Side-chain replacements in a minibinder for a fasciclin domain protein

The target is a fasciclin domain-containing protein from Acetobacteraceae.

Target sequence: MQFRRQIMIAAAATLAAPTVLRAQIAPSAQSGSIADALAADGRFGSFIEILQHSGGLATLRGAGNFTLFAPTDAGVDTIPANIRATLTPTPTNTNSSGGQDPVALAAITALHIVDGLHPIASFQAPTTMLRSRNGTMLKVDRTAENNLLVTLGDNAGPGVGGFNMPRPARVLVPVITAANGIILPIDHALLK

Starting minibinder: SYRDIILLMFEEFRDYMDFYSEDEYWDNLLEYLRDNGLDDYDEEDLRRMFEREYEEFMREYRAR

Predicted structure:
């Protein structure tokens, strides 16, 4: 009993240790990979098709942990039609001059994948920088309105409406936790 | 009109108004006007017009 002034409450120390469970981000019950969770959600049909044709689903089933910025179907629909045509399969799918571009497919897929776990709480104000698998930096801004907005680093994305101002993608909540990572839904696809 | 260009710009960012600062929107408007040969304006009148539309779009955005 040499520290009786410090010991104040012996039971208090014991109570503090077992209650940290509430401090963790409560994961959903994960039964599979990011690829499985993405397919089960139903909002990402267009992006899954892009991932299938690029080999990105196989990547997301691989070793390690991933954070996936996943555009919803509405988010994919905002891709300019000429660009979207190079990313989605055609029914006859020939690799003619108007067909899919496998390099563009691989590049856009890798742009949306970040190695490691990046839960929503890790994105602190003002900015977090992440390196995508295609090597391009992603800039995640937490705004004063508490939105998470994603752009390419160094303003590398295309401008909109004739202005030199790239449009960000908003992270949609709730996010999706899988066995090997986290899906951050976004309302627009990331483009370079 | 200049007002129509300002509205076009803010419509593109209606759902993201807080991503760029007011000064960034202003500077990009001026760049757009210069690049398109539309530099025949009174800057003070343009700024007032811009500020009115900016405040309206920001108010709508914050109300969400």
């Amino acid at each position: 009993m040499q520290f009786r002034r410090q010991i104040m409450i012996a039971a208090a120390a014991t109570l503090a240790a077992p209650t940290v469970l509430r401090a963790q981000i409560a994961p959903s019950a994960q039964s599979g990979s990011i690829a499985d969770a993405l397919a089960a959600d139903g909002r990402f049909g267009s992006f899954i098709e892009i991932l299938q044709h690029s080999g990105g689903l196989a990547t997301l089933r691989g070793a390690g942990n991933f954070t996936l910025f996943a555009p919803t179907d509405a988010g994919v629909d905002t891709i300019p039609a000429n660009i979207r045509a190079t990313l989605t399969p055609t029914p006859t799918n020939t690799n003619s001059s108007g067909g899919q571009d496998p390099v563009a497919l691989a590049a856009i897929t890798a742009l949306h994948i970040v190695d490691g776990l990046h839960p929503i709480a890790s994105f602190q104000a003002p900015t977090t920088m992440l390196r995508s698998r295609n090597g391009t930096m992603l800039k995640v801004d937490r705004t004063a309105e508490n939105n998470l907005l994603v752009t390419l680093g160094d303003n590398a994305g295309p401008g909109v409406g004739g202005f030199n101002m790239p449009r960000p993608a908003r992270v949609l909540v709730p996010v999706i936790t899988a066995a090997n990572g986290i899906i951050l839904p976004i309302d627009h696809a990331l483009l370079k | 009109s200049y007002r129509d260009i300002i509205l076009l710009m803010f419509e593109e960012f209606r759902d993201y108004m807080d991503f760029y600062s007011e000064d960034e929107y202003w500077d990009n408007l001026l760049e757009y006007l210069r690049d398109n040969g539309l530099d025949d304006y009174d800057e003070e009148d343009l700024r007032r017009m811009f500020e009115r539309e900016y405040e309206e779009f920001m108010r709508e955005y914050r109300a969400r």

All structures here were predicted, and each effect came from comparing computed interfaces rather than from measurement.

1. The first candidate carried F19L, in the loop after the binder's first helix, where Phe19 rested against the target's Leu149, Thr151 and Pro168. The modelled interface deteriorated sharply, and the starting sequence remained the working design. No reliable placement was found for the variant. Leucine is hydrophobic too, but probably could not cover this patch as a broad, flat ring did.

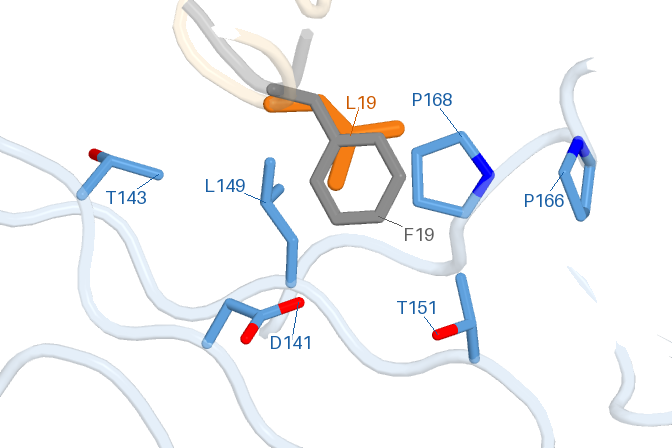
F19L is shown near target Leu149, Thr151 and Pro168, with the old side chain in gray, the new one in orange and target residues in blue. Each close-up shows one of several predicted models, with close polar atoms joined by dashes; some don't hold up in repeat predictions, and the text doesn't count them.

2. D18I replaced the neighboring loop residue, an aspartate that hydrogen-bonded to target Thr143 and lay against Glu145. The calculation disfavored it, so Asp18 stayed. The new contacts were uncertain, but isoleucine's side chain cannot form hydrogen bonds and may have been a poor match for these polar neighbors.

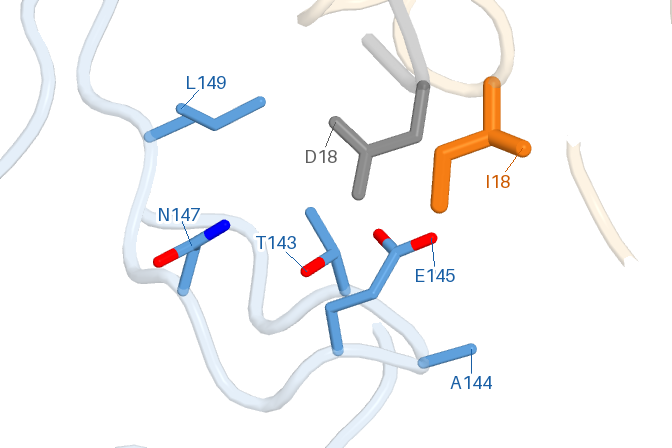
D18I is shown with target Thr143, Ala144 and Glu145.

3. In the binder's second helix, N28S shortened a residue that touched target Met165. The modelled interface was essentially unchanged, and the replacement was not adopted. Serine still reached Met165, suggesting that either small polar residue could supply this contact.

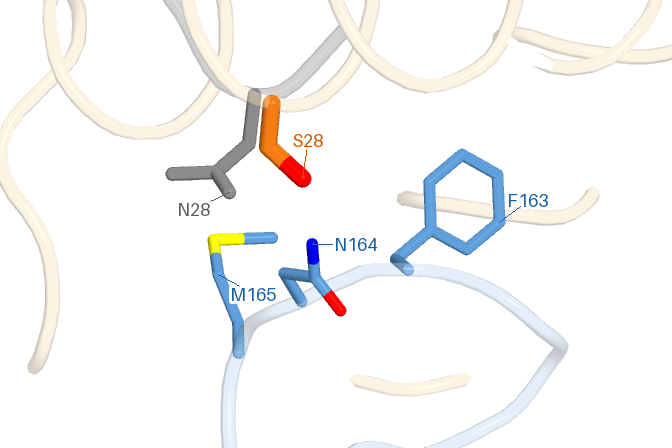
N28S is shown beside target Phe163, Asn164 and Met165.

4. Tyr25, one helical turn away, also leaned on target Met165, and Y25D exchanged its ring for a short acid. This candidate was strongly disfavored and set aside, with no dependable binding geometry. Methionine packs well against aromatic rings, so the replacement probably removed useful cover while putting a charge beside a nonpolar group.

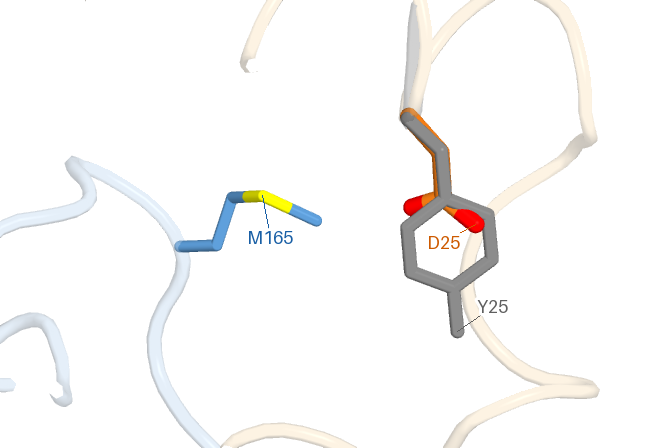
Y25D is shown with target Met165, the variant overlaid on the earlier design's pose.

5. Y61R altered the binder's third helix, where Tyr61 formed a hydrogen bond with target Asn147. The modelled interface deteriorated and tyrosine was retained. The prediction left the variant's position in doubt. Arginine can donate hydrogen bonds, but its flexible, charged chain may not have presented one as the rigid tyrosine did.

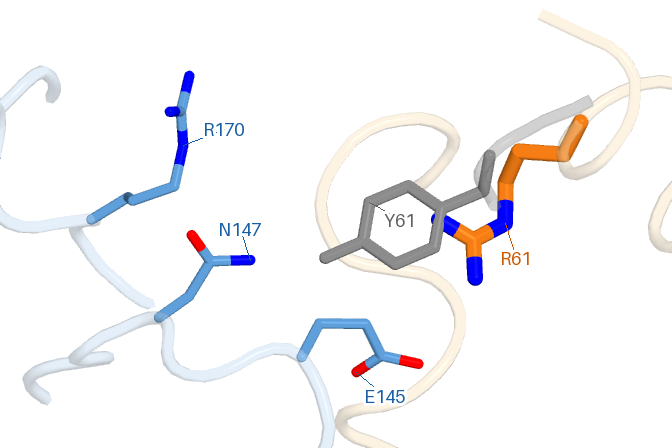
Y61R is shown among target Glu145, Asn147 and Arg170.

6. F19E put an acid in place of the binder ring that contacted target Leu149, Thr151 and Pro168. The calculation went against it, leaving the working design as it was. Its contacts could not be assigned with confidence, although a carboxylate would plausibly be costly to bury against leucine and proline.

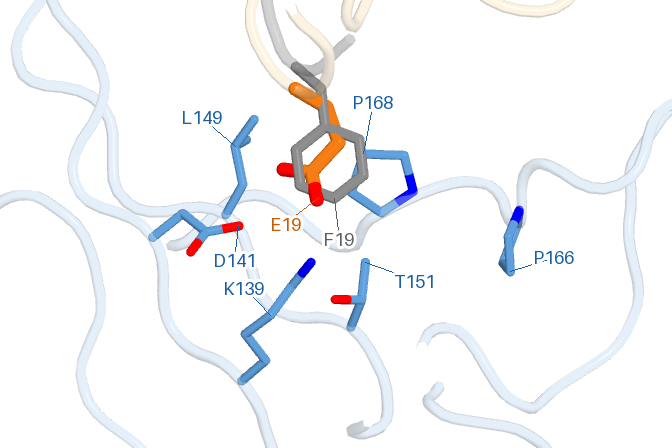
F19E is shown with target Lys139, Asp141, Leu149, Thr151 and Pro168.

7. D15N removed a charge from the binder's loop, at a residue whose backbone hydrogen-bonded to target Arg170. The calculation had no real preference, and Asp15 was kept. Asparagine preserved the bond, as might be expected for a contact made through the main chain.

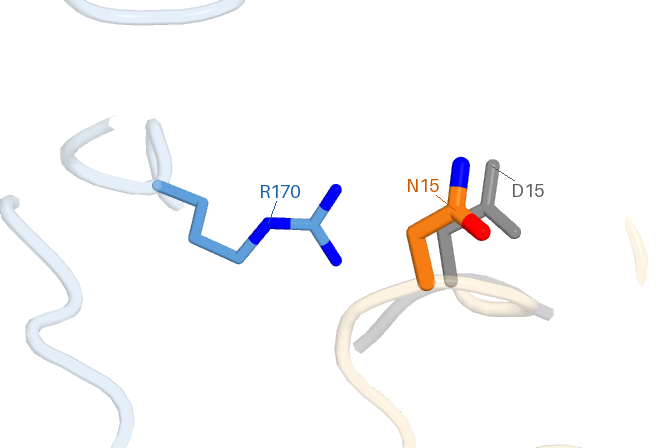
D15N is shown next to target Arg170.

8. With F19M, a flexible nonpolar chain took the place of the ring lying on target Leu149, Thr151 and Pro168. The modelled interface deteriorated, so Phe19 again stayed. This variant also lacked a trustworthy pose. Leucine, glutamate and methionine had all fallen short, which suggested that the site needed the ring's shape as well as its hydrophobicity.

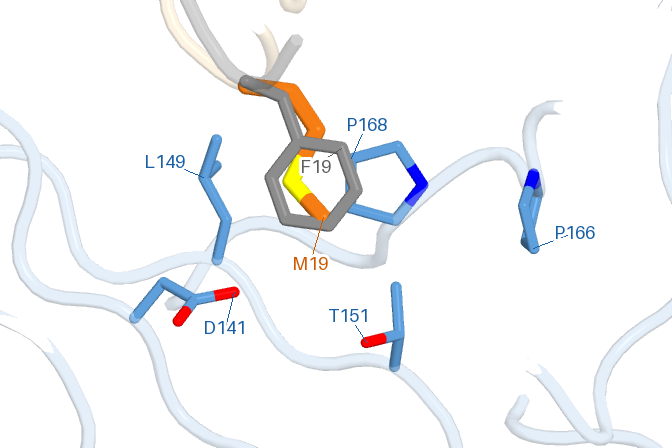
F19M is shown near target Leu149, Thr151, Pro166 and Pro168.

9. M9F introduced a ring into the binder's first helix, where Met9 touched target Phe163. It was disfavored by the calculation and dropped. Two phenylalanines can pack well together, but no convincing arrangement emerged here. The bulkier, stiffer side chain may have been hard to accommodate.

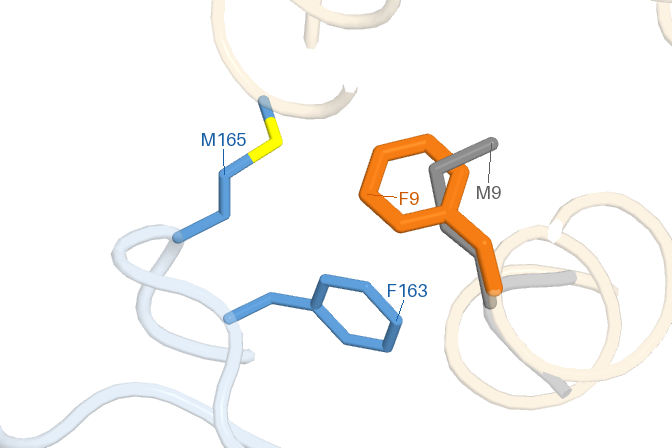
M9F is shown with target Phe163 and Met165.

10. Y32F removed the hydroxyl from a second-helix residue lying against target Gly162 and Phe163. The modelled interface held about level, and the working design kept its tyrosine. Phenylalanine made the same contacts, so the ring appeared to be the useful part.

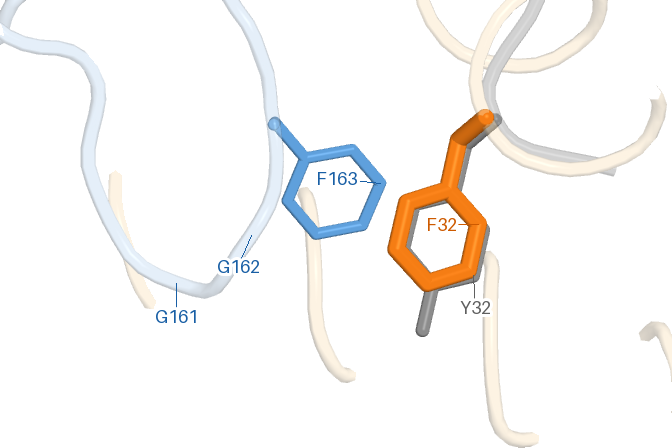
Y32F is shown alongside target Gly161, Gly162 and Phe163.

11. In the first helix, F13I replaced a ring nestled among target Val160, Met165 and Arg167. The calculation disfavored this candidate, and it was not carried forward. Where it would sit was unclear. Isoleucine is shorter and branches close to the backbone, so it probably could not span the same residues.

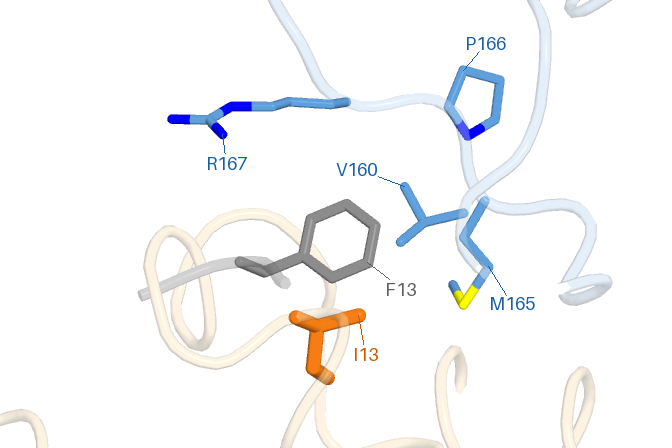
F13I is shown among target Val160, Met165, Pro166 and Arg167.

12. E12L changed the adjacent binder residue, which touched target Val160 and Gly161 and formed a salt bridge with Arg167. The modelled interface improved, and this candidate became the working design. Leu12 packed against Val160 and Phe163, while its backbone hydrogen-bonded to Arg167. Nonpolar packing apparently outweighed the lost salt bridge, perhaps because exposed charge pairs gain little in competition with water.

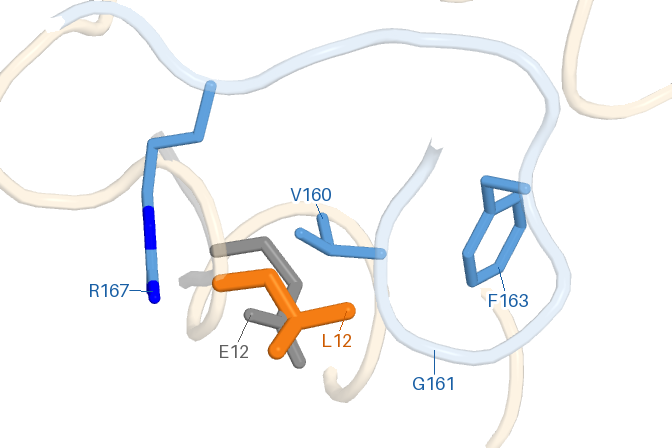
E12L is shown with target Val160, Gly161, Phe163 and Arg167.

13. M9Q placed an amide in the first helix, where Met9 now contacted both Phe163 and Met165 of the target. The calculation favored it, and it joined Leu12 in the working design. Gln9 itself touched only Phe163, and the gains appeared in the binder's second helix. There Asn28 reached target Phe163 and hydrogen-bonded to the backbone of Met165, while Asp35 hydrogen-bonded to target Asn164. A slender, polar side chain at position 9 may have let that helix settle more closely against the target's loop.

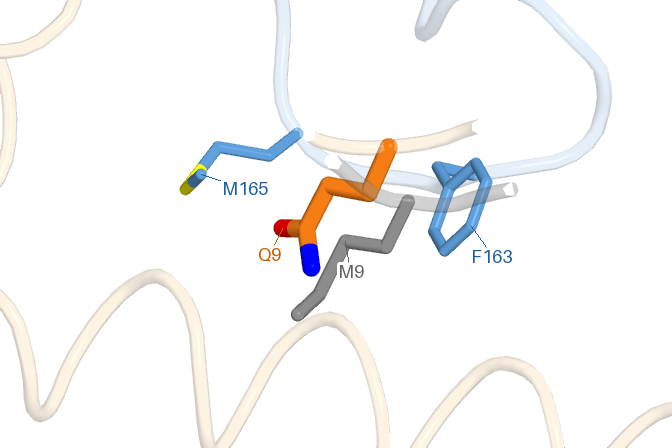
M9Q is shown beside target Phe163 and Met165.

14. This candidate combined L8M in the first helix with Y16V in the following loop. Binder Leu8 had touched target Phe163, while Tyr16 had contacted Leu149, Arg167, Pro168 and Arg170 and hydrogen-bonded to Asp187 and His188. The modelled interface improved, and both replacements were carried forward. Met8 still lay on Phe163, and Val16 retained only Leu149, Arg167 and Pro168. Two hydrogen bonds seen in the starting design returned, from binder Asp18 to target Thr143 and from binder Tyr61 to target Asn147. The smaller valine might have allowed the loop to reseat, but neither replacement was tested alone, so neither could be given the credit.

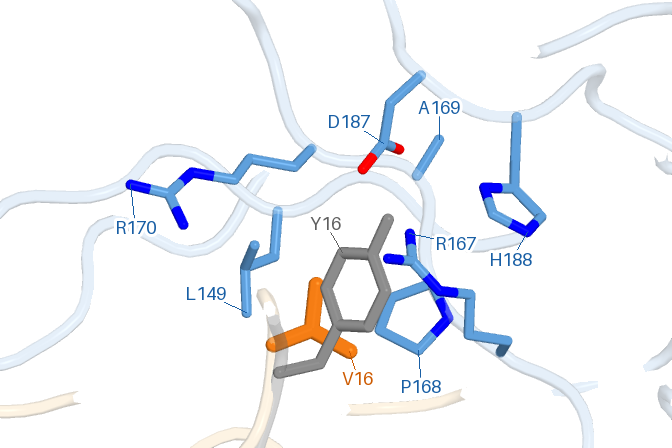
Y16V is shown with target Leu149, Arg167, Pro168, Arg170, Asp187 and His188.

15. Q9L exchanged the binder glutamine touching target Phe163 for a branched, nonpolar residue. The calculation strongly disfavored it, and Gln9 was retained. Leucine still contacted Phe163, but losses appeared elsewhere. Binder Tyr20 no longer packed against target Pro166, Glu31 lost its packing with target Asn164, and Asn28 lost its bond to the Met165 backbone. Together with M9F and M9Q, this suggested that an unbranched chain, preferably polar at the tip, best let the surrounding contacts form.

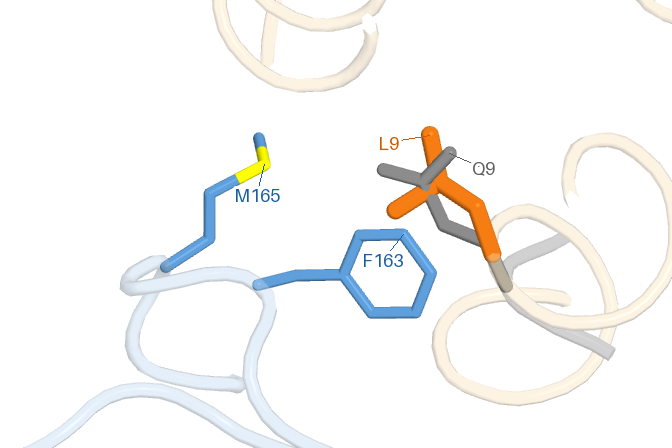
Q9L is shown near target Phe163 and Met165.

The best design overall was candidate 14, carrying L8M, M9Q, E12L and Y16V. Its interface was confidently predicted and was favored over the starting one by a wide margin.

Final minibinder: SYRDIILMQFELFRDVMDFYSEDEYWDNLLEYLRDNGLDDYDEEDLRRMFEREYEEFMREYRAR

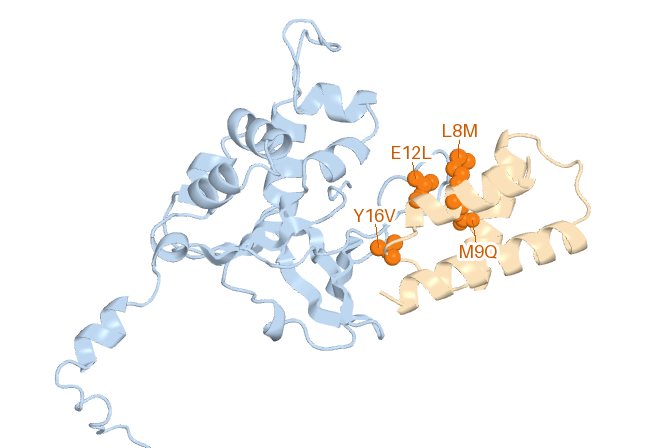
The final complex is shown with the target in pale blue, the binder in pale orange and the side chains that differ from the start as orange spheres.

For this target, the predictions favored a binder that covered the loop from Val160 to Pro168 and the nearby strand residues Leu149 and Thr151. Aromatic rings at binder positions 13, 19 and 25 appeared central, with Phe13 and Tyr25 against target Met165 and Phe19 over Leu149, Thr151 and Pro168. Leucine was preferred to glutamate at position 12, beside target Val160 and Phe163, and glutamine was preferred at position 9. Met8 and Val16 were favored as a pair.

Among the polar contacts, the calculation favored keeping binder Asp18 for target Thr143 and binder Tyr61 for target Asn147. The best model also had hydrogen bonds from binder Tyr20 and Asn28 to the target loop's backbone, and from Glu31 and Asp35 to target Asn164. Conservative replacements at binder positions 15, 28 and 32 made little difference, though they were tested only in the starting design, before Asn28 gained its hydrogen bond.

The predictions argued against trading the rings at 13, 19 and 25 for smaller or charged side chains, and against leucine or phenylalanine at position 9, even with the target's hydrophobic Phe163 close by.